# Fitting a minibinder to a helical face of DUF4303

A surface that mixes tryptophans with charged side chains poses a double problem: a partner must cover the flat rings without stranding the neighbouring charges away from water or a counterion. Such a surface, on the helices of a DUF4303 protein from Planctomycetia, was the site for a 76-residue minibinder.

Target sequence: MTRSDFATTLRAAVVEAMRRFREYSPAESPYALAVILGQCGNYLGHAIASEEGLRRVAAGYAAKGYRYQCEEWEQIDQLERLATWLRWSNPDDGWRYGDFPDSSGVVAALAELVGTGEFGEDANHLEEFATIVLADLHSDPDWQCLTRGHRVYVGVTHGSDPRNFLRTASRANTHDVARDLWGEYWQGDELRNRILSPYRKR

Starting binder sequence: MSEILSEEEREELLEAAEEYFDEFMEERGAKNQKELIEVMFDVHDAVKEEYPGVTSSNVFEAVWDVYEEKLEELEQ

Predicted starting complex, target first:
């Protein structure tokens, strides 16, 4: 079945993407993986977020002069406040993007699935199917091994709007894990209005 | 602003969240969890707009509690 072929191939490709990440960045702590899916199935890729990547981006913002607004007497960890703000603000800020290699077969499997016309003009159905495939990752022994000791949120997205990831992640992870993800998002969002940019007020 | 709510303040947020949930559900419904999550997003925005001095985390706790009740009802 074309659905079954895509599901099997996508799961294996995502596991392999995490395996490569752990091999190339063995000291990093992954906390999220997104499948990047074009709305018409015209693109398929992935992005992996790590705690170290997040803090490198936060350090870059700090070096440019961004800071969390606080009183001088407050002992605020500036790097951690910036990291909290940036964590779910924009995947382009520190996520490691990658394509799936042709040898994985997942792009070809997607093209064949789209070619059936089964999902038609409703991009939401394709996204929903991919989300269900990602939900099954948590039962995959290779995935469990690669993510042992880390909470890795999974989801599908088609853009830089973090709410796209949160919507699918609410269904691709367990209920308790999804609640924690939303809590992290709103914690960071609350800080947004307290971030001072060096480029404003010119 | 305070990050710790009194019981009365928390009850007020829960009532507001439930009222917005009921309103949006009457207007457009939700047949499954995905659609219910979209309603939850809009409820959060509405409650935050009504109570802008309340932190997003406190609004979320109230809205999520109502969402869980609605999800349980939907799945029965």
């Amino acid at each position: 079945m074309t659905r079954s072929d895509f599901a099997t191939t996508l799961r294996a490709a995502v596991v392999e993407a995490m395996r490569r990440f752990r091999e190339y960045s063995p000291a990093e702590s992954p906390y999220a993986l997104a499948v990047i899916l074009g709305q018409c199935g015209n693109y398929l890729g992935h992005a992996i977020a790590s705690e170290e990547g997040l803090r490198r981006v936060a350090a870059g913002y700090a070096a440019k002069g961004y800071r969390y607004q606080c009183e001088e007497w407050e002992q605020i960890d500036q790097l951690e406040r910036l990291a909290t703000w940036l964590r779910w603000s924009n995947p382009d800020d520190g996520w490691r993007y990658g394509d799936f290699p042709d040898s994985s077969g997942v792009v070809a499997a997607l093209a064949e699935l789209v070619g059936t016309g089964e999902f038609g003009e409703d991009a939401n159905h394709l996204e929903e199917f991919a989300t269900i495939v990602l939900a099954d990752l948590h039962s995959d022994p290779d995935w469990q091994c690669l993510t042992r000791g880390h909470r890795v949120y999974v989801g599908v997205t088609h853009g830089s709007d973090p709410r796209n990831f949160l919507r699918t992640a609410s269904r691709a992870n367990t209920h308790d894990v999804a609640r924690d993800l939303w809590g992290e998002y709103w914690q960071g969002d609350e800080l947004r209005n307290r971030i001072l940019s060096p480029y404003r007020k010119r | 602003m305070s990050e710790i709510l009194s019981e009365e303040e928390r009850e007020e947020l829960l009532e507001a969240a439930e009222e917005y949930f009921d309103e949006f559900m009457e207007e457009r419904g939700a047949k499954n969890q995905k659609e219910l999550i979209e309603v939850m997003f809009d409820v959060h925005d509405a409650v935050k707009e009504e109570y802008p001095g309340v932190t997003s985390s406190n609004v979320f706790e109230a809205v999520w509690d109502v969402y869980e009740e609605k999800l349980e009802e939907l799945e029965q």

All structures and effects on binding described here were computed, and are best taken as plausible estimates rather than measurements.

In the starting model, binder helices 2 and 3 gathered Met40, Phe41, His44, Phe60 and Trp64 around the target's Trp182 and Trp186. Nearby, binder Glu38, Asp45 and Lys48 formed salt bridges with target Arg167, Arg163 and Glu190, respectively. Each mutant was compared with the baseline, meaning the best design up to that point.

## 1. Ser56→Lys

Ser56→Lys, in binder helix 3, made the modelled interaction weaker. Serine had rested against target Trp186 and Glu190, hydrogen bonding to the latter through both backbone and side chain. Lysine kept the packing and backbone bond and paired with target Asp189, but it approached the like charge of target Arg192, and binder Lys48 lost its bridge to Glu190. The new ion pair apparently did not repay these costs, and serine was retained.

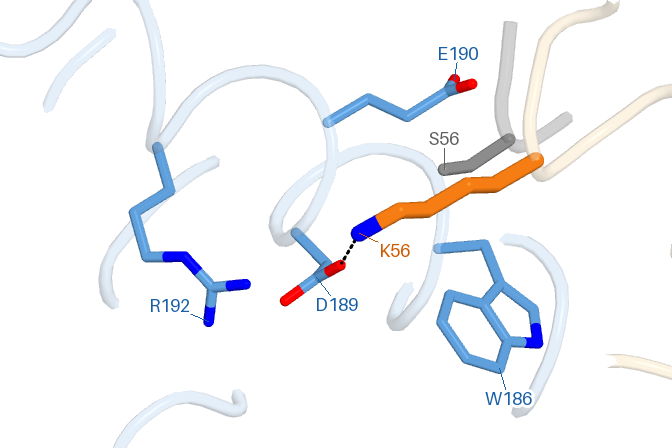
Ser56→Lys, with the old side chain in gray, the new one in orange, and target Trp186, Asp189, Glu190 and Arg192 in blue. These views use one predicted model apiece and draw its polar contacts as dashes; only those that persist from model to model count as bonds in the text.

## 2. Asp45→Lys

The charge reversal Asp45→Lys, in helix 2, was predicted to be deleterious. The salt bridge to target Arg163 disappeared, and lysine lay against target Trp186 instead. Binder Phe41 also parted from target Arg167. Binder Lys34 gained a hydrogen bond to target Asn124 and a salt bridge to target Glu127, but these apparently did not compensate. A positive charge probably suited this arginine-rich region poorly, and the starting design remained the baseline.

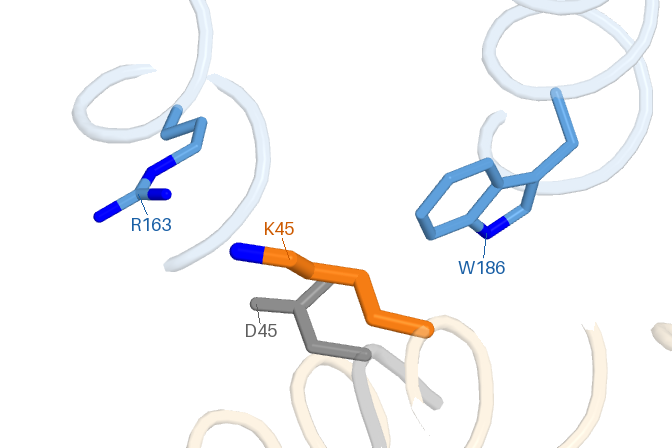
Asp45→Lys beside target Arg163 and Trp186.

## 3. Met40→Gln

With Met40→Gln, in helix 2, the modelled interface improved. Glutamine leaned on target Trp182 as methionine had, while binder Phe41 reached target Leu166 and binder Gln33 slipped off target Arg171. Glutamine is similar to methionine in length but far more polar, so it may have covered the ring's edge while staying hydrated; the contacts alone did not settle the cause. Gln40 was carried forward.

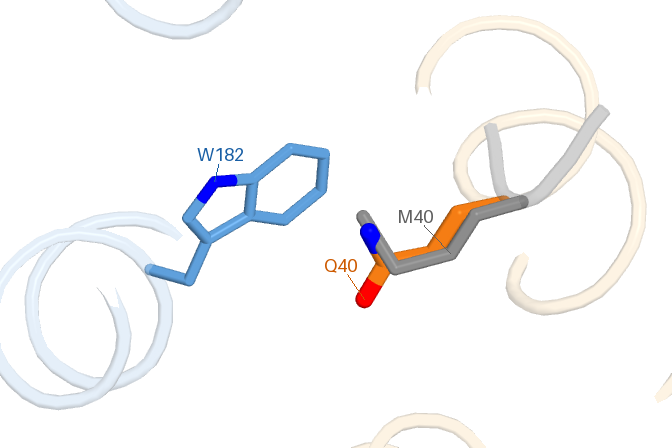
Met40→Gln next to target Trp182.

## 4. Ser57→Gln

Ser57→Gln, in helix 3, was predicted to be neutral. Serine had no persistent partner on the target, and the longer glutamine only grazed target Gly183 and Gln187. Such a glancing approach presumably buried too little surface to matter, and the substitution was not kept.

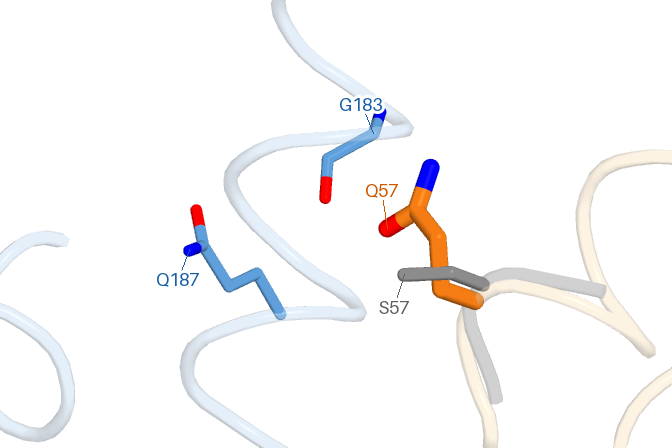
Ser57→Gln with target Gly183 and Gln187.

## 5. Gln40→Phe

With Gln40→Phe, the modelled interaction became much weaker. Phenylalanine still met target Trp182, and binder Phe41 even gained contact with target Trp186, so the contacts offered no clear explanation. Since flexible methionine and glutamine both fared better here, a broad, rigid ring may have been hard to accommodate. Gln40 stayed.

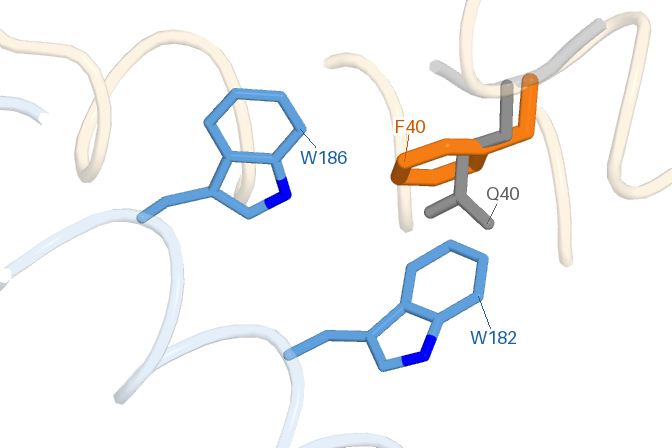
Gln40→Phe with target Trp182 and Trp186.

## 6. Glu9→Gln

Glu9→Gln, in helix 1, left the modelled interaction essentially unchanged. Neither side chain engaged the target, which probably explains why the charge was dispensable. Binder Gln33 and Phe41 picked up contacts with target Arg171 and Trp186, respectively, to no evident advantage, and the baseline kept Glu9.

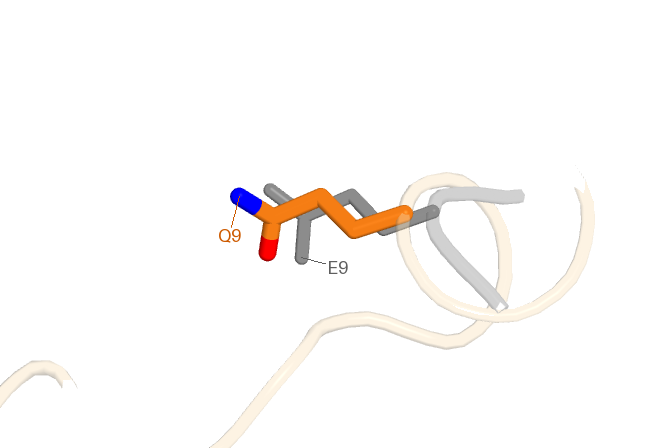
Glu9→Gln, with no target residue near enough to be drawn.

## 7. Ser56→Lys/Glu61→Tyr

In the helix 3 double mutant Ser56→Lys/Glu61→Tyr, the modelled interface deteriorated sharply. Lys56 again exchanged a side-chain hydrogen bond to target Glu190 for a bridge to Asp189, close to Arg192. Tyr61 lay across target Arg179 and Gly183, where glutamate had only brushed the arginine.

On helix 2, Gln40, Phe41 and Asp45 lost their respective contacts with target Trp182, Leu166 and Arg163. Lys56 had been unfavourable alone, but this mutant could not show how the larger loss divided between the substitutions. The pair was discarded.

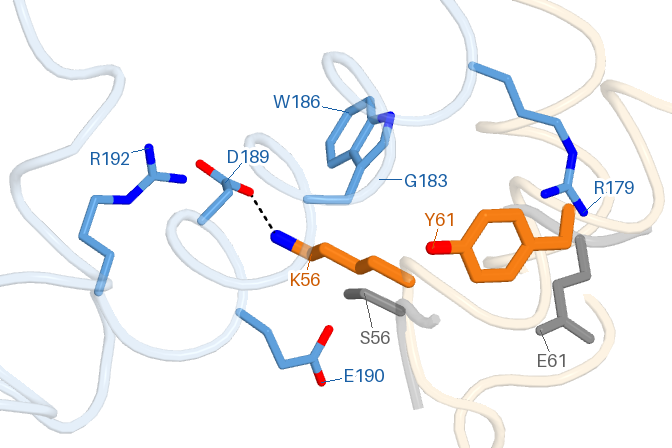
Ser56→Lys/Glu61→Tyr among target Arg179, Gly183, Trp186, Asp189, Glu190 and Arg192.

## 8. Phe60→Ala/Trp64→Phe

Phe60→Ala/Trp64→Phe, on successive turns of helix 3, was predicted to be beneficial. Phe60 had spanned target Arg179, Trp182, Gly183 and Trp186, whereas alanine touched only Trp186. Phe64 preserved the tryptophan's contacts with target Arg179 and Trp182 and met Ala178 in place of His175.

Binder Asp65 and Glu68 now formed salt bridges with target Arg179, although Asp45 lost its bridge to Arg163. Reduced bulk may have let the helix settle where its acidic residues could reach Arg179. Neither substitution could be credited alone, and both entered the baseline.

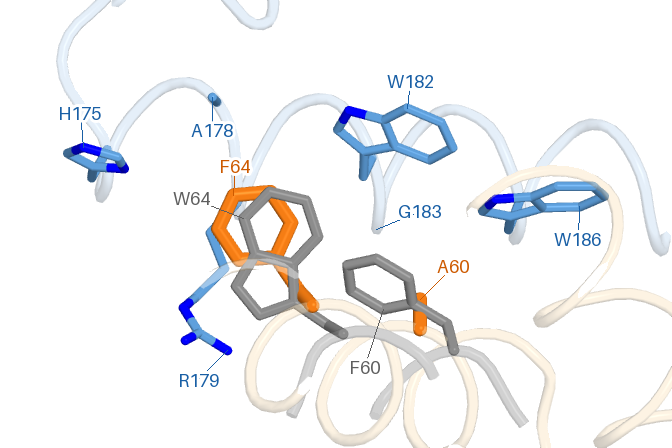
Phe60→Ala/Trp64→Phe facing target His175, Ala178, Arg179, Trp182, Gly183 and Trp186.

## 9. Glu61→Asp

Shortening an acid by Glu61→Asp made no appreciable difference to the modelled interaction. Glutamate had scarcely reached target Arg179, while aspartate made a salt bridge and a backbone hydrogen bond to it. With binder Asp65 and Glu68 already pairing with that arginine, another partner may have earned only enough to offset its lost hydration. The baseline was unchanged.

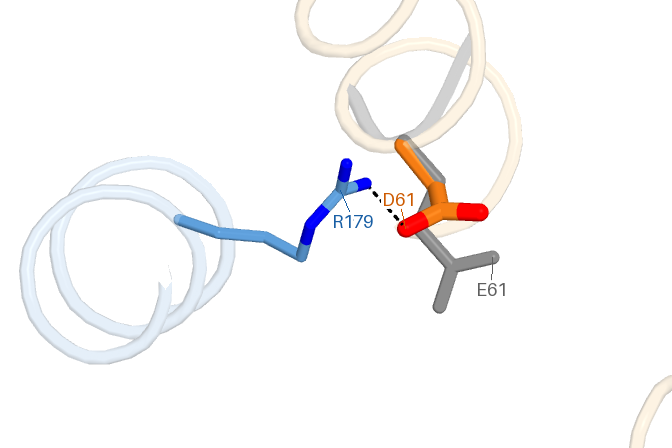
Glu61→Asp beside target Arg179.

## 10. Gln33→Ile

Gln33→Ile, in helix 2, weakened the modelled interaction. In the current baseline, glutamine both rested against target Arg171 and hydrogen bonded to it. Isoleucine preserved the packing, but a hydrocarbon side chain cannot accept a hydrogen bond. That loss was the likely cause, and glutamine was retained.

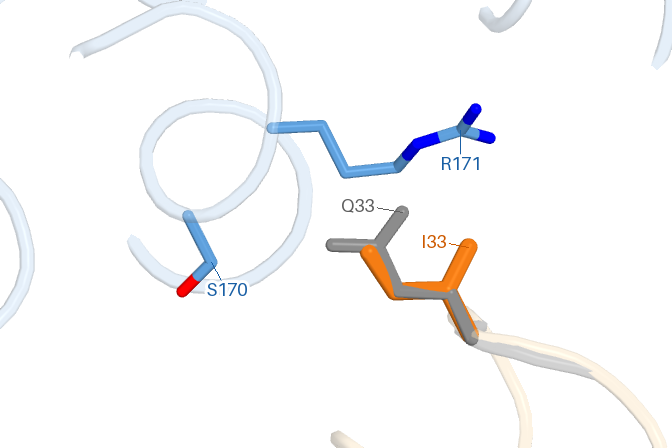
Gln33→Ile with target Ser170 and Arg171.

## 11. Ala60→Tyr

Ala60→Tyr was predicted to be strongly deleterious. Alanine had sat against target Trp186, but the mutant could not be placed reliably on the target, so its contacts were uncertain. Phenylalanine had fitted here alongside Trp64; plausibly, the arrangement adopted with Phe64 had no room for the still larger tyrosine. Ala60 remained.

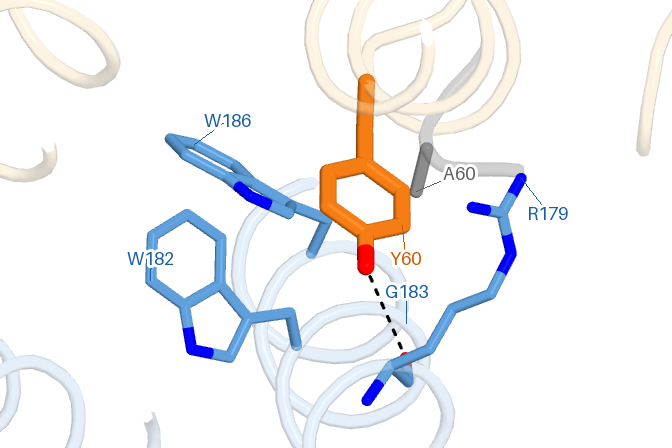
Ala60→Tyr with target Arg179, Trp182, Gly183 and Trp186.

## 12. Ala60→Phe/Phe64→Gln

With Ala60→Phe/Phe64→Gln, the modelled interface deteriorated severely, and no trustworthy binding geometry emerged. The mutant restored bulk where alanine had met target Trp186 and removed the ring that had covered target Ala178, Arg179 and Trp182. Because Phe60 had been tolerated earlier, loss of the aromatic at position 64 was a reasonable suspect, although the effects could not be separated. Neither substitution was kept.

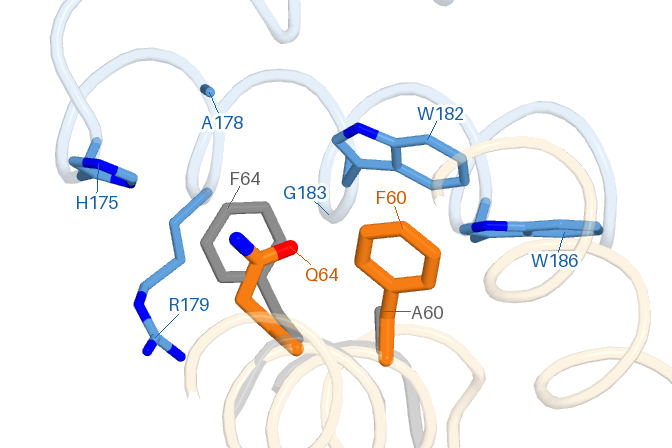
Ala60→Phe/Phe64→Gln superimposed on the baseline pose, with target His175, Ala178, Arg179, Trp182, Gly183 and Trp186.

## 13. Lys48→Phe/Glu61→Lys

Lys48→Phe/Glu61→Lys made the modelled interaction far weaker. The mutant's position on the target was unresolved, leaving only the old contacts as a guide. Phenylalanine could not maintain the salt bridge from helix 2 to target Glu190, and lysine at position 61 would have brought a positive charge near target Arg179. Either or both might have been responsible, and the baseline stood.

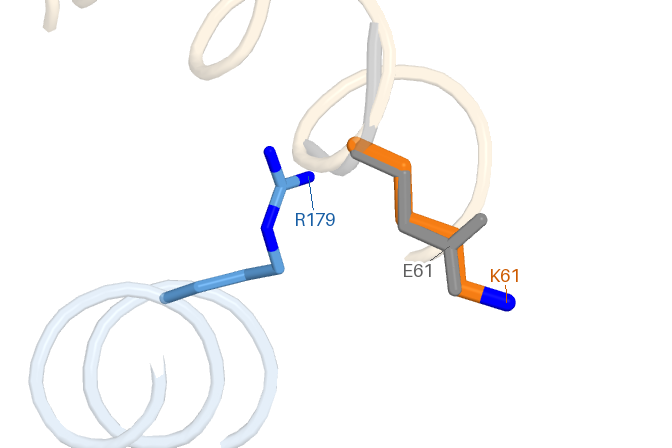
Glu61→Lys from the double mutant, overlaid on the baseline pose beside target Arg179.

## 14. Ser57→Pro

Ser57→Pro was predicted to be deleterious. Serine in this baseline only skimmed target Gly183 and Gln187; proline made firmer contact with Gln187, and binder Ser56 gained a hydrogen bond to target Glu190. These gains did not explain the result. As glutamine had been neutral here, proline's constrained backbone and missing amide hydrogen were possible causes. Serine stayed.

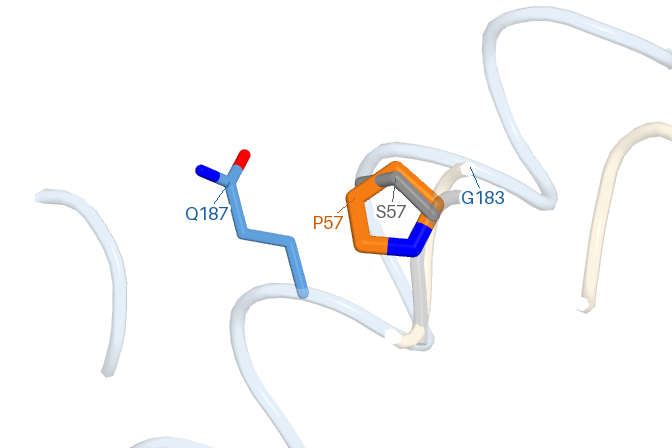
Ser57→Pro near target Gly183 and Gln187.

## 15. Glu61→Tyr

With Glu61→Tyr alone, the modelled interaction grew stronger. In place of glutamate's marginal contact with target Arg179, tyrosine covered both Arg179 and Gly183. An aromatic ring can lie along an arginine and over the backbone that glycine leaves exposed, which probably offered more than aspartate's extra salt bridge had.

Elsewhere, binder Gln33 and Lys34 engaged target Arg167 as Phe41 left it, Ile37 withdrew from target Ser170 and Arg171, and binder Arg10 came near the like charge of Arg179. Tyr61 was kept. Its poor showing in mutant 7 may have reflected the accompanying Lys56, the bulkier residues then at positions 60 and 64, or both.

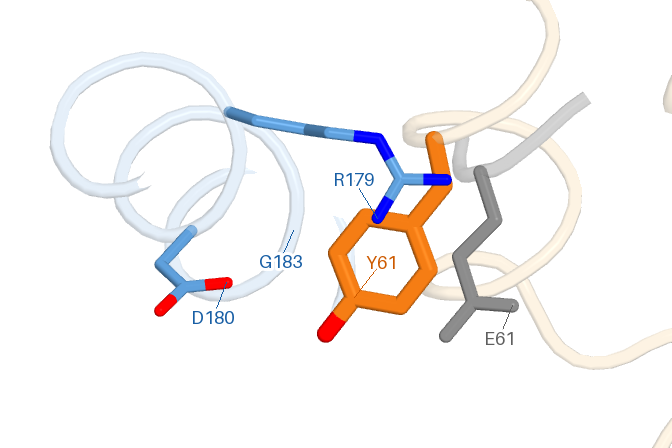
Glu61→Tyr with target Arg179, Asp180 and Gly183.

## What the site asked of a binder

The best design, Met40→Gln/Phe60→Ala/Glu61→Tyr/Trp64→Phe, had a far stronger modelled interaction than the starting binder, and its interface was predicted with confidence.

Final binder sequence: MSEILSEEEREELLEAAEEYFDEFMEERGAKNQKELIEVQFDVHDAVKEEYPGVTSSNVAYAVFDVYEEKLEELEQ

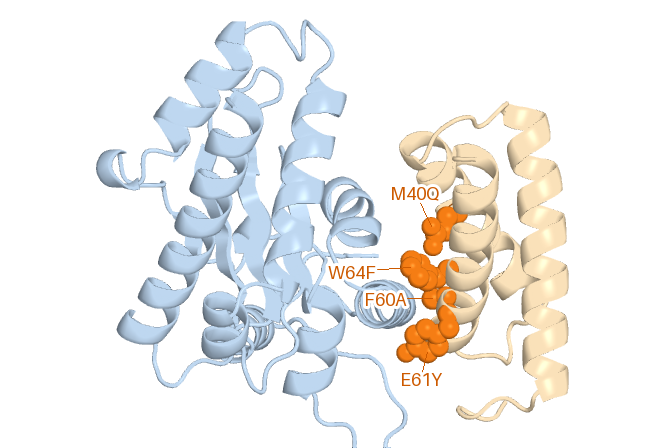
The final complex, with the target in pale blue, the binder in pale orange, and side chains that differ from the start as orange spheres.

The predictions favoured covering target Trp182 and Trp186 with side chains of carefully matched size. Alongside Ile37, Phe41 and His44, the binder did best with a flexible, polar glutamine at 40, a small residue at 60 paired with phenylalanine at 64, and an aromatic at 61 over target Arg179 and Gly183.

Around this centre, the favoured designs supplied complementary polar groups: a hydrogen-bonding side chain at binder position 33 near target Arg167 and Arg171, Lys48 and Ser56 for target Glu190, and acids at 38, 65, 68 and 75 for the target's arginines and His175, although those acids were never varied.

The predictions disfavoured phenylalanine at binder position 40, tyrosine at 60, lysine at 45 or 56, isoleucine at 33 and proline at 57, as well as the double mutants that removed Phe64 or Lys48. Overall, they rewarded fit in shape and charge more consistently than added bulk or added contacts.